# Shaping a nanobody against a diguanylate cyclase

The starting design is a 122-residue nanobody that rests all three CDR loops and part of its framework against a diguanylate cyclase from an Acidobacteriota bacterium.

Target sequence: MLLDVDHFKQFNDSYGHEAGDIVLRELSGFLQSQIRREDIACRVGGEEFLLILPDTSLDVTRQRAEKLREESKRVSIQYGGRPLAGITLSMGVVVFPVHGTTCDVILRSADEALYQAKLQGRDCIVVAKPA

Starting nanobody: QVQLQESGGGSVQAGGSLKLSCAASGRISGLLIIGWFRQAPGQDREFVATIFGFGRTRYADSVKGRFTISRDNAKNTGYLQMNSLKPEDTAVYYCAAIVPLGPNLLIAYRYWGQGTQVTVSS

Predicted starting complex, target first:
């Protein structure tokens, strides 16, 4: 799954880039705490992350994505002794082989699904169309 | 086993240019994602740029318009062209890659290079 922090530029404009960096660090720690030993979570953009979940069905992947989206709203972040506003995530979800049989096709489908999540109003997941 | 080796670092005057390379070696079928990160002394590692196998790129706001990431899939090599360098670009630059070990995503690993120093003097 591919995910992006909603309205991150506006967050930085409101709280400053130092606060934004803290948010990204705390989100990274949260994602690492939520994945299994065999899973991969990594940053692939300024506010964008990739999760690879081996041997996971579409239904389970969707359920884990929705749980991550909801739980991310509860990540407590402090800057300058003040709690920061909560963040939300937009997410694109794909599974092998339903959404592609090569790594690049699967990633392209996830990227397109993430874009659709943003167009649908953010703070949601979109499962890619079948390949 | 995969190894990433950065090259192209060095010293340059402000306004100058450098081109970094990241060559992957080992038993690999390709690079899924290539990224560049940097770390100045006393600072956390900072995202710089990424490029996907299908060509999508992303840049940190601090480098947009000045840095260009590219890749040569046949050589399993990524590049970072750095133009209009500023003293604040001084850092150790790290290459990172996600490398699938087969034709599907059942096995994928994240790898880091050892870093290359970039110094921009005024």
């Amino acid at each position: 799954m591919l995910l992006d922090v909603d309205h991150f530029k506006q967050f930085n404009d409101s709280y400053g880039h130092e606060a934004g960096d803290i948010v990204l660090r705390e989100l990274s720690g949260f994602l690492q705490s939520q994945i299994r030993r065999e899973d991969i979570a990594c940053r692939v953009g300024g506010e964008e992350f990739l999760l690879i979940l081996p041997d996971t069905s579409l239904d389970v992947t969707r359920q884990r994505a929705e749980k991550l989206r909801e739980e991310s709203k509860r990540v407590s972040i402090q800057y300058g002794g003040r709690p920061l506003a909560g963040i939300t995530l937009s997410m694109g979800v794909v599974v092998f082989p339903v959404h592609g049989t090569t790594c690049d096709v699967i990633l392209r489908s996830a990227d397109e699904a993430l874009y659709q999540a943003k167009l649908q109003g953010r703070d949601c997941i979109v499962v890619a169309k079948p390949a | 086993q995969v190894q990433l080796q950065e090259s192209g670092g060095g010293s340059v005057q402000a306004g100058g240019s450098l081109k970094l390379s990241c060559a992957a070696s080992g038993r690999i079928s390709g690079l899924l994602i290539i990224g560049w990160f940097r770390q100045a002394p006393g600072q956390d590692r900072e995202f710089v740029a990424t490029i996907f196998g299908f060509g999508r790129t992303r840049y940190a706001d601090s480098v947009k318009g000045r840095f260009t990431i590219s890749r040569d899939n046949a050589k399993n090599t990524g590049y970072l062209q750095m133009n209009s360098l500023k003293p604040e670009d001084t850092a150790v630059y790290y290459c990172a890659a996600i490398v699938p070990l087969g034709p599907n995503l059942l096995i994928a690993y994240r790898y880091w290079g050892q870093g290359t120093q970039v110094t921009v003097s005024s």

Every structure and binding outcome here comes from computation, not experiment. Residues are numbered sequentially along each chain, without an antibody scheme.

The binder's Leu32, Ile33, Phe52 and Phe54 gather around Leu107 on a target helix. Framework Phe47 covers the target from Arg43 to Gly46, where binder Thr50 hydrogen-bonds to the backbone of Val44. In CDR2, Arg56 and Arg58 form salt bridges with target Glu48, and Arg56 also pairs with target Asp111. CDR3 reaches the target's Cys42, Phe96, Cys103 and Ile106.

Each new design changes the working design, meaning the best so far, and is compared with it.

## 1. Leu105Tyr

If we make Leu105Tyr, do we lose predicted affinity? No, it stays about the same.

In CDR3, leucine lies against target Cys103 and Ile106, whereas tyrosine finds no lasting partner. New contacts from binder Arg58 to target Gly45 and from binder Ala108 to target Ile52 may compensate. The change is not kept.

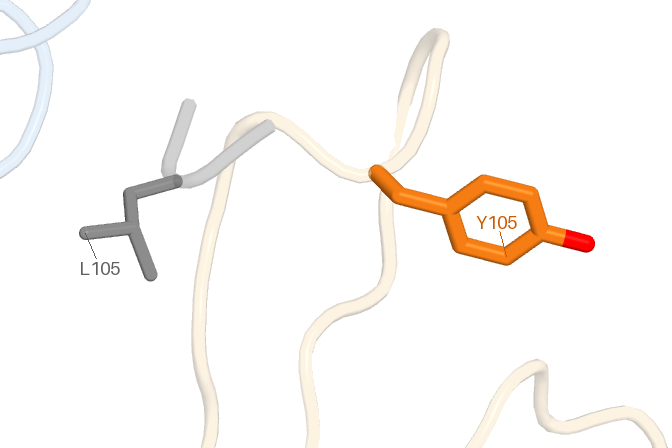
Leu105Tyr with the old binder overlaid on the new pose, old side chain gray and new orange; target residues, blue in other close-ups, are too distant to draw. These views use one predicted model apiece and draw its polar contacts as dashes; the text counts only contacts that most of the models share.

## 2. Leu32Asn/Ile33Tyr/Phe54Leu

Is complex formation favoured or disfavoured by Leu32Asn/Ile33Tyr/Phe54Leu? Strongly disfavoured, the prediction says.

The original residues, in CDR1 and CDR2, all touch target Leu107. Adding polarity and reshaping this hydrophobic cluster may spoil its fit, but no reliable pose emerges and no single change can be blamed. The starting design stays.

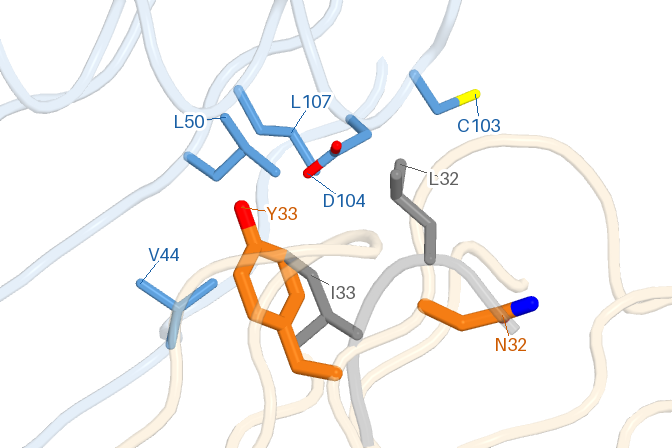
Leu32Asn and Ile33Tyr with target Val44, Leu50, Cys103, Asp104 and Leu107.

## 3. Phe52Val/Pro103Ser/Tyr109Val

What's the verdict on Phe52Val/Pro103Ser/Tyr109Val? Unfavourable, with much weaker predicted binding.

Phe52 in CDR2 spans target Val44 and Leu107, while the two CDR3 residues only graze the surface. Valine may be too short to replace the ring, though the changes come together and the new pose is uncertain. None is kept.

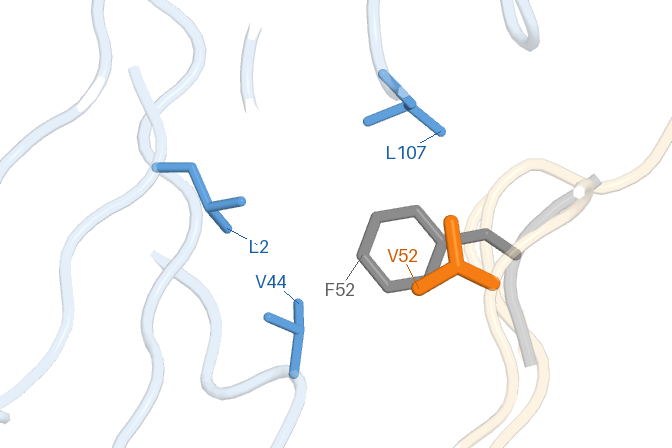
Phe52Val with target Leu2, Val44 and Leu107.

## 4. Phe54Tyr/Leu106Phe/Tyr109Glu

What does Phe54Tyr/Leu106Phe/Tyr109Glu do to binding? It strengthens predicted binding.

In CDR2, Tyr54 keeps the ring's contacts with target Leu107 and Arg108 and adds a hydrogen bond to Asp111, a natural partner for a hydroxyl. Its backbone also bonds to target Asp104.

In CDR3, Leu106 only brushes target Pro54 and Asp55, but Phe106 settles against the target's hydrophobic Phe96 and Ile106. Binder position 109 skims target Ile40 either way. Both new aromatics plausibly help, although neither is tested alone. All three changes enter the working design.

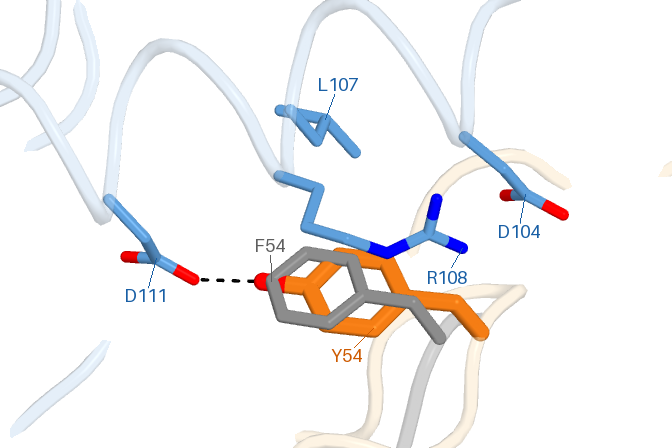
Phe54Tyr with target Asp104, Leu107, Arg108 and Asp111.

## 5. Thr50Ile/Tyr54Pro/Phe106Val

Is the Thr50Ile/Tyr54Pro/Phe106Val design expected to bind worse? Yes, far worse.

Isoleucine lacks threonine's hydroxyl beside target Val44, proline removes the aromatic ring lying along the helix, and valine has less reach toward target Phe96. Any of these could matter, and there is no dependable pose to distinguish them. All are dropped.

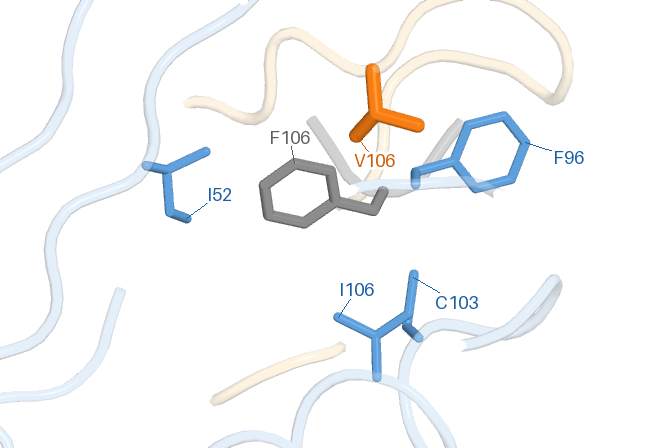
Phe106Val overlaid on the earlier pose, with target Ile52, Phe96, Cys103 and Ile106.

## 6. Tyr54Arg

Is Tyr54Arg an improvement or a regression? A large regression in predicted binding.

Arginine might seem suited to target Asp104 and Asp111, but tyrosine also lies against the target's Leu107 and Arg108. Losing the ring and bringing like charges together may outweigh any attraction. The pose is too uncertain to confirm this, and tyrosine stays.

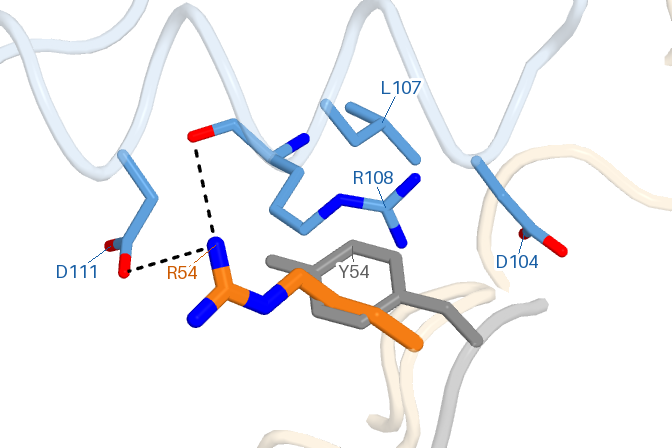
Tyr54Arg with target Asp104, Leu107, Arg108 and Asp111.

## 7. Leu31Ile/Phe52Asp/Gly53Ser

If we make Leu31Ile/Phe52Asp/Gly53Ser, do we lose affinity? Yes, predicted affinity falls sharply.

Binder Leu31 has no stable contact and Gly53 hardly reaches target Asp104. Suspicion falls on Phe52Asp, which swaps a ring for a charge beside the target's hydrophobic Val44 and Leu107. This is only an inference, since the combined design cannot be placed reliably. It is set aside.

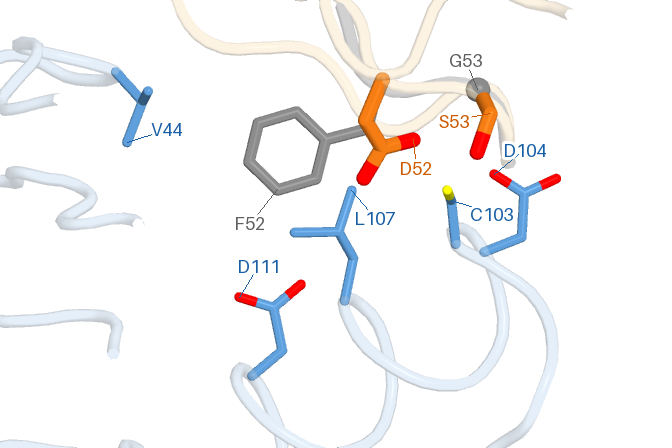
Phe52Asp and Gly53Ser overlaid on the earlier pose, with target Val44, Asp104 and Leu107.

## 8. Leu32Val/Phe52Tyr/Tyr54Met

Does Leu32Val/Phe52Tyr/Tyr54Met favour or disfavour complex formation? It is predicted to disfavour it heavily.

All three positions contact target Leu107 in the working design. Valine shortens one side chain, tyrosine adds a hydroxyl in hydrophobic surroundings, and methionine gives up the group that bonds to target Asp111. No convincing pose results, so their separate costs are unknown. The working design stands.

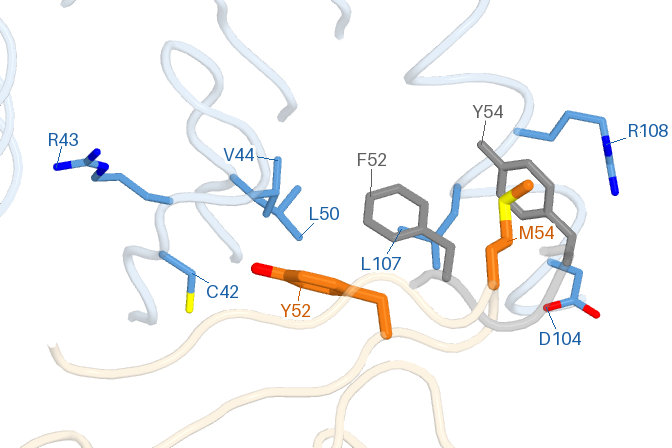
Tyr54Met and Phe52Tyr with target residues including Val44, Asp104, Leu107 and Arg108.

## 9. Tyr54Asn

What's the verdict on Tyr54Asn? Unfavourable: computed binding is far weaker.

Asparagine can form hydrogen bonds, but is probably too small to cover target Leu107 and Arg108 while reaching Asp111. Its placement is uncertain. Together with the arginine result, this suggests that polarity cannot replace the ring, so Tyr54 remains.

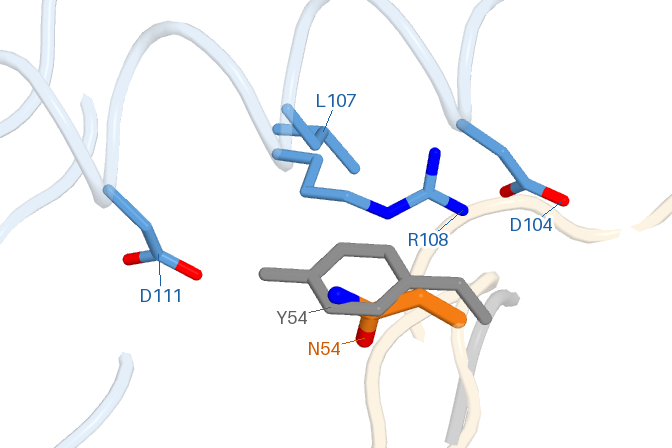
Tyr54Asn overlaid on the earlier pose, with target Asp104, Leu107, Arg108 and Asp111.

## 10. Thr50Asp

What does Thr50Asp do to binding? It greatly weakens predicted binding.

This CDR2 threonine both nestles against target Val44 and hydrogen-bonds to its backbone. Aspartate lacks the methyl and hydroxyl groups, and its charge is probably costly to bury. No trustworthy pose is found, and threonine is retained.

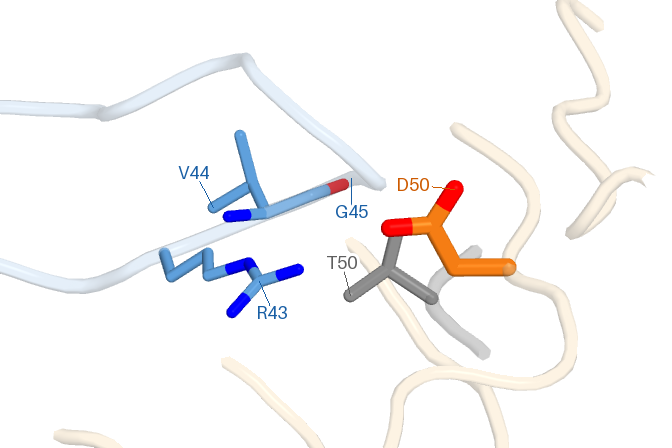
Thr50Asp with target Arg43, Val44 and Gly45.

## 11. Leu105Pro

Is the Leu105Pro design expected to bind worse? No, far better.

In the working design, Leu105 now only grazes target Cys103. Proline fits against the target's Phe96, Cys103 and Ile106. Binder Phe106 also gains target Val94 and Val95, and binder Ile98 gains target Ile40, though Pro100 of CDR3 eases away from target Cys103. Proline's restricted backbone may hold the loop in a shape that suits this hydrophobic patch. The change is carried forward.

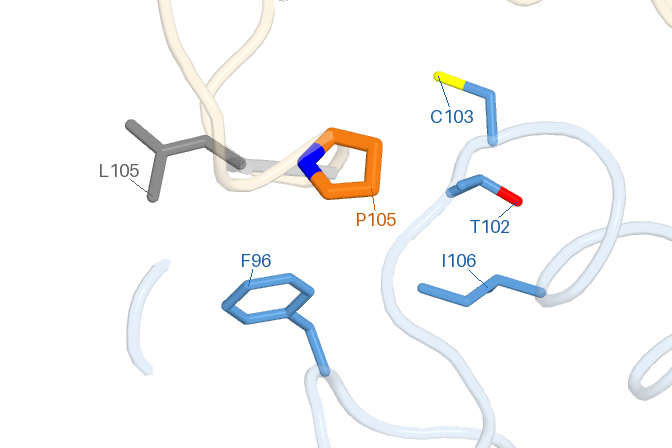
Leu105Pro with target Phe96, Thr102, Cys103 and Ile106.

## 12. Phe52Trp/Asn104Asp/Pro105His

Is Phe52Trp/Asn104Asp/Pro105His an improvement or a regression? A steep regression in modelled binding.

Trp52 keeps target Val44 and Leu107 and adds Leu2. However, CDR3's Asp104 hardly meets target Phe96, which asparagine rests on, and His105 holds none of proline's contacts. Hydrogen bonds from binder Tyr54 to target Asp104 and from binder Arg56 to target Val44 also vanish. Loosening of CDR3 and crowding by tryptophan are both possible causes. Nothing is kept.

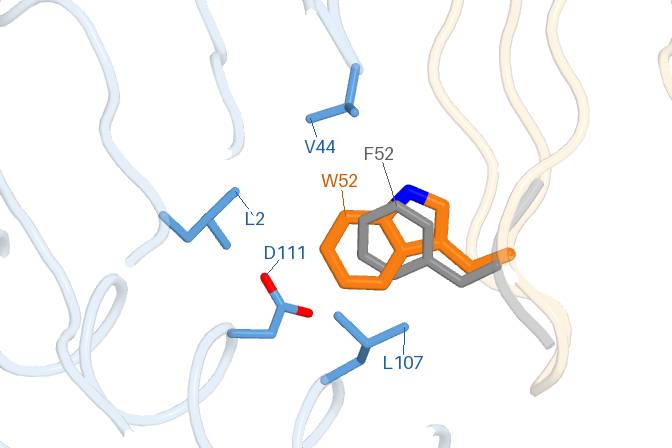
Phe52Trp with target Leu2, Val44, Leu107 and Asp111.

## 13. Gly53Ser

If we make Gly53Ser alone, do we lose predicted affinity? No, we gain it.

Glycine scarcely touches target Asp104, whereas serine hydrogen-bonds to both its side chain and its backbone. That appears to outweigh the loss of binder Tyr54's backbone bond to the same residue. Ser53 joins the working design. It is also present in design 7, which suggests that harmful companions can hide a useful change.

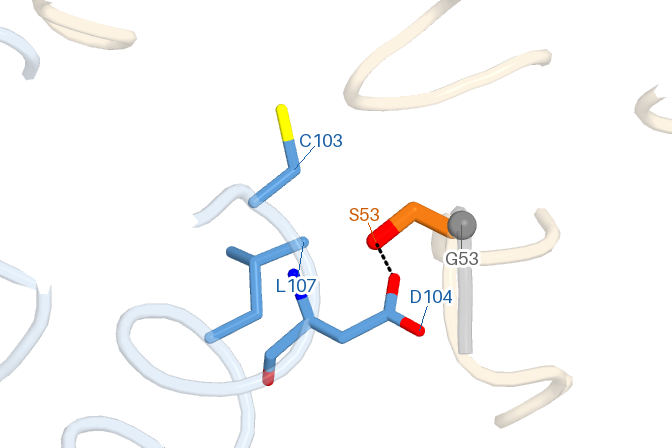
Gly53Ser with target Cys103, Asp104 and Leu107.

## 14. Ile33Leu

Is complex formation favoured or disfavoured by Ile33Leu? Neither; the prediction is about level.

By now this CDR1 isoleucine only skims target Val44, Leu50 and Leu107, and leucine likewise brushes the first two. A similar side chain at a loose contact plausibly matters little, even though binder Ile98 gains target Ile52. Ile33 stays.

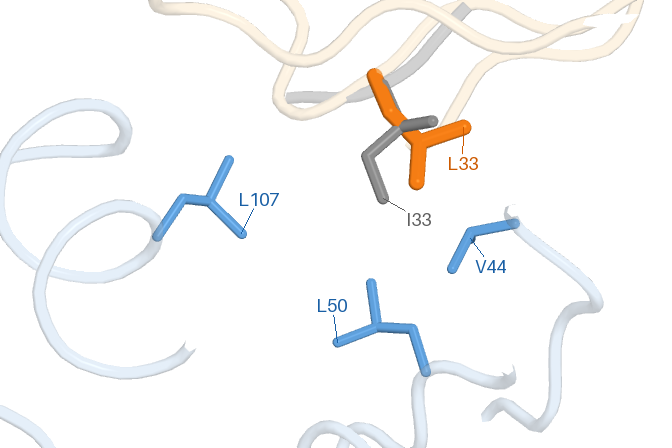
Ile33Leu with target Val44, Leu50 and Leu107.

## 15. Pro100Ala

What's the verdict on Pro100Ala? Neutral, with predicted binding about unchanged.

Either residue at this CDR3 position only lightly touches target Cys103. Binder Ser53 and Arg56 lose hydrogen bonds to the target backbone, and the contacts do not explain why that costs so little. Proline stays.

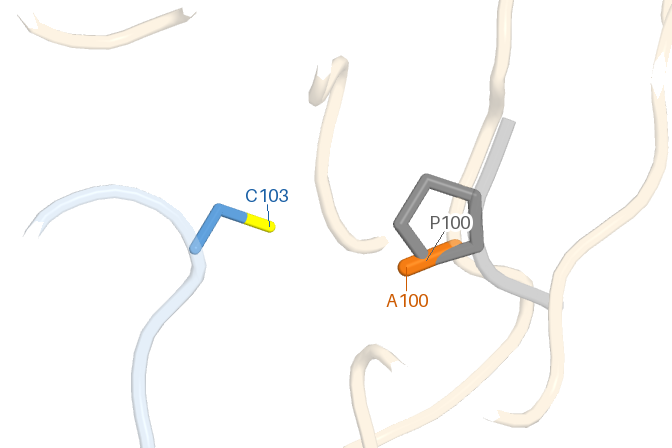
Pro100Ala with target Cys103.

## What this target wants from a binder

The best overall is design 13, carrying Gly53Ser/Phe54Tyr/Leu105Pro/Leu106Phe/Tyr109Glu. It is predicted to bind far better than the start, with a confidently modelled interface.

Final nanobody: QVQLQESGGGSVQAGGSLKLSCAASGRISGLLIIGWFRQAPGQDREFVATIFSYGRTRYADSVKGRFTISRDNAKNTGYLQMNSLKPEDTAVYYCAAIVPLGPNPFIAERYWGQGTQVTVSS

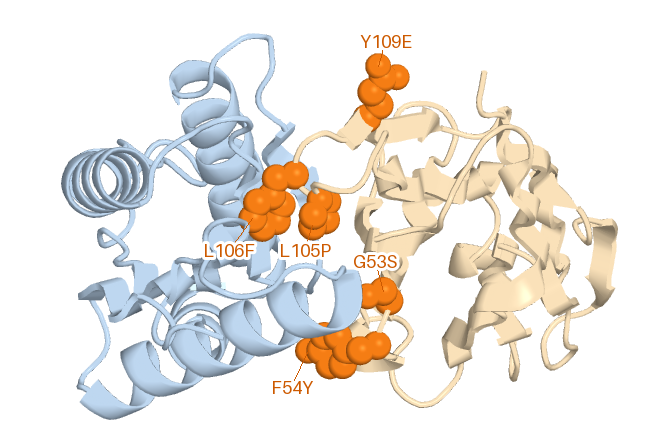
The final complex, with the target pale blue, the binder pale orange and side chains that differ from the start as orange spheres.

Around target Val44 and Leu107, the predictions favour hydrophobic cover from binder Leu32, Phe47 and Phe52, plus an aromatic ring at position 54. Hydroxyl-bearing residues border this core: binder Thr50, Ser53 and Tyr54 bond to the target's Val44 backbone, Asp104 and Asp111 respectively. Binder Arg56 and Arg58 pair with target Glu48, and binder Asp44 with target Arg25, although no design tests these salt bridges.

At the patch around target Phe96 and Ile106, the predictions favour proline at binder position 105 beside a large hydrophobic ring at 106. Binder positions 33 and 100 tolerate the modest changes tried.

The predictions argue against aspartate at binder position 50 and against trading the ring at 54 for arginine or asparagine. Replacing Phe52 also looks risky: every design that does so fares far worse, though always alongside other changes.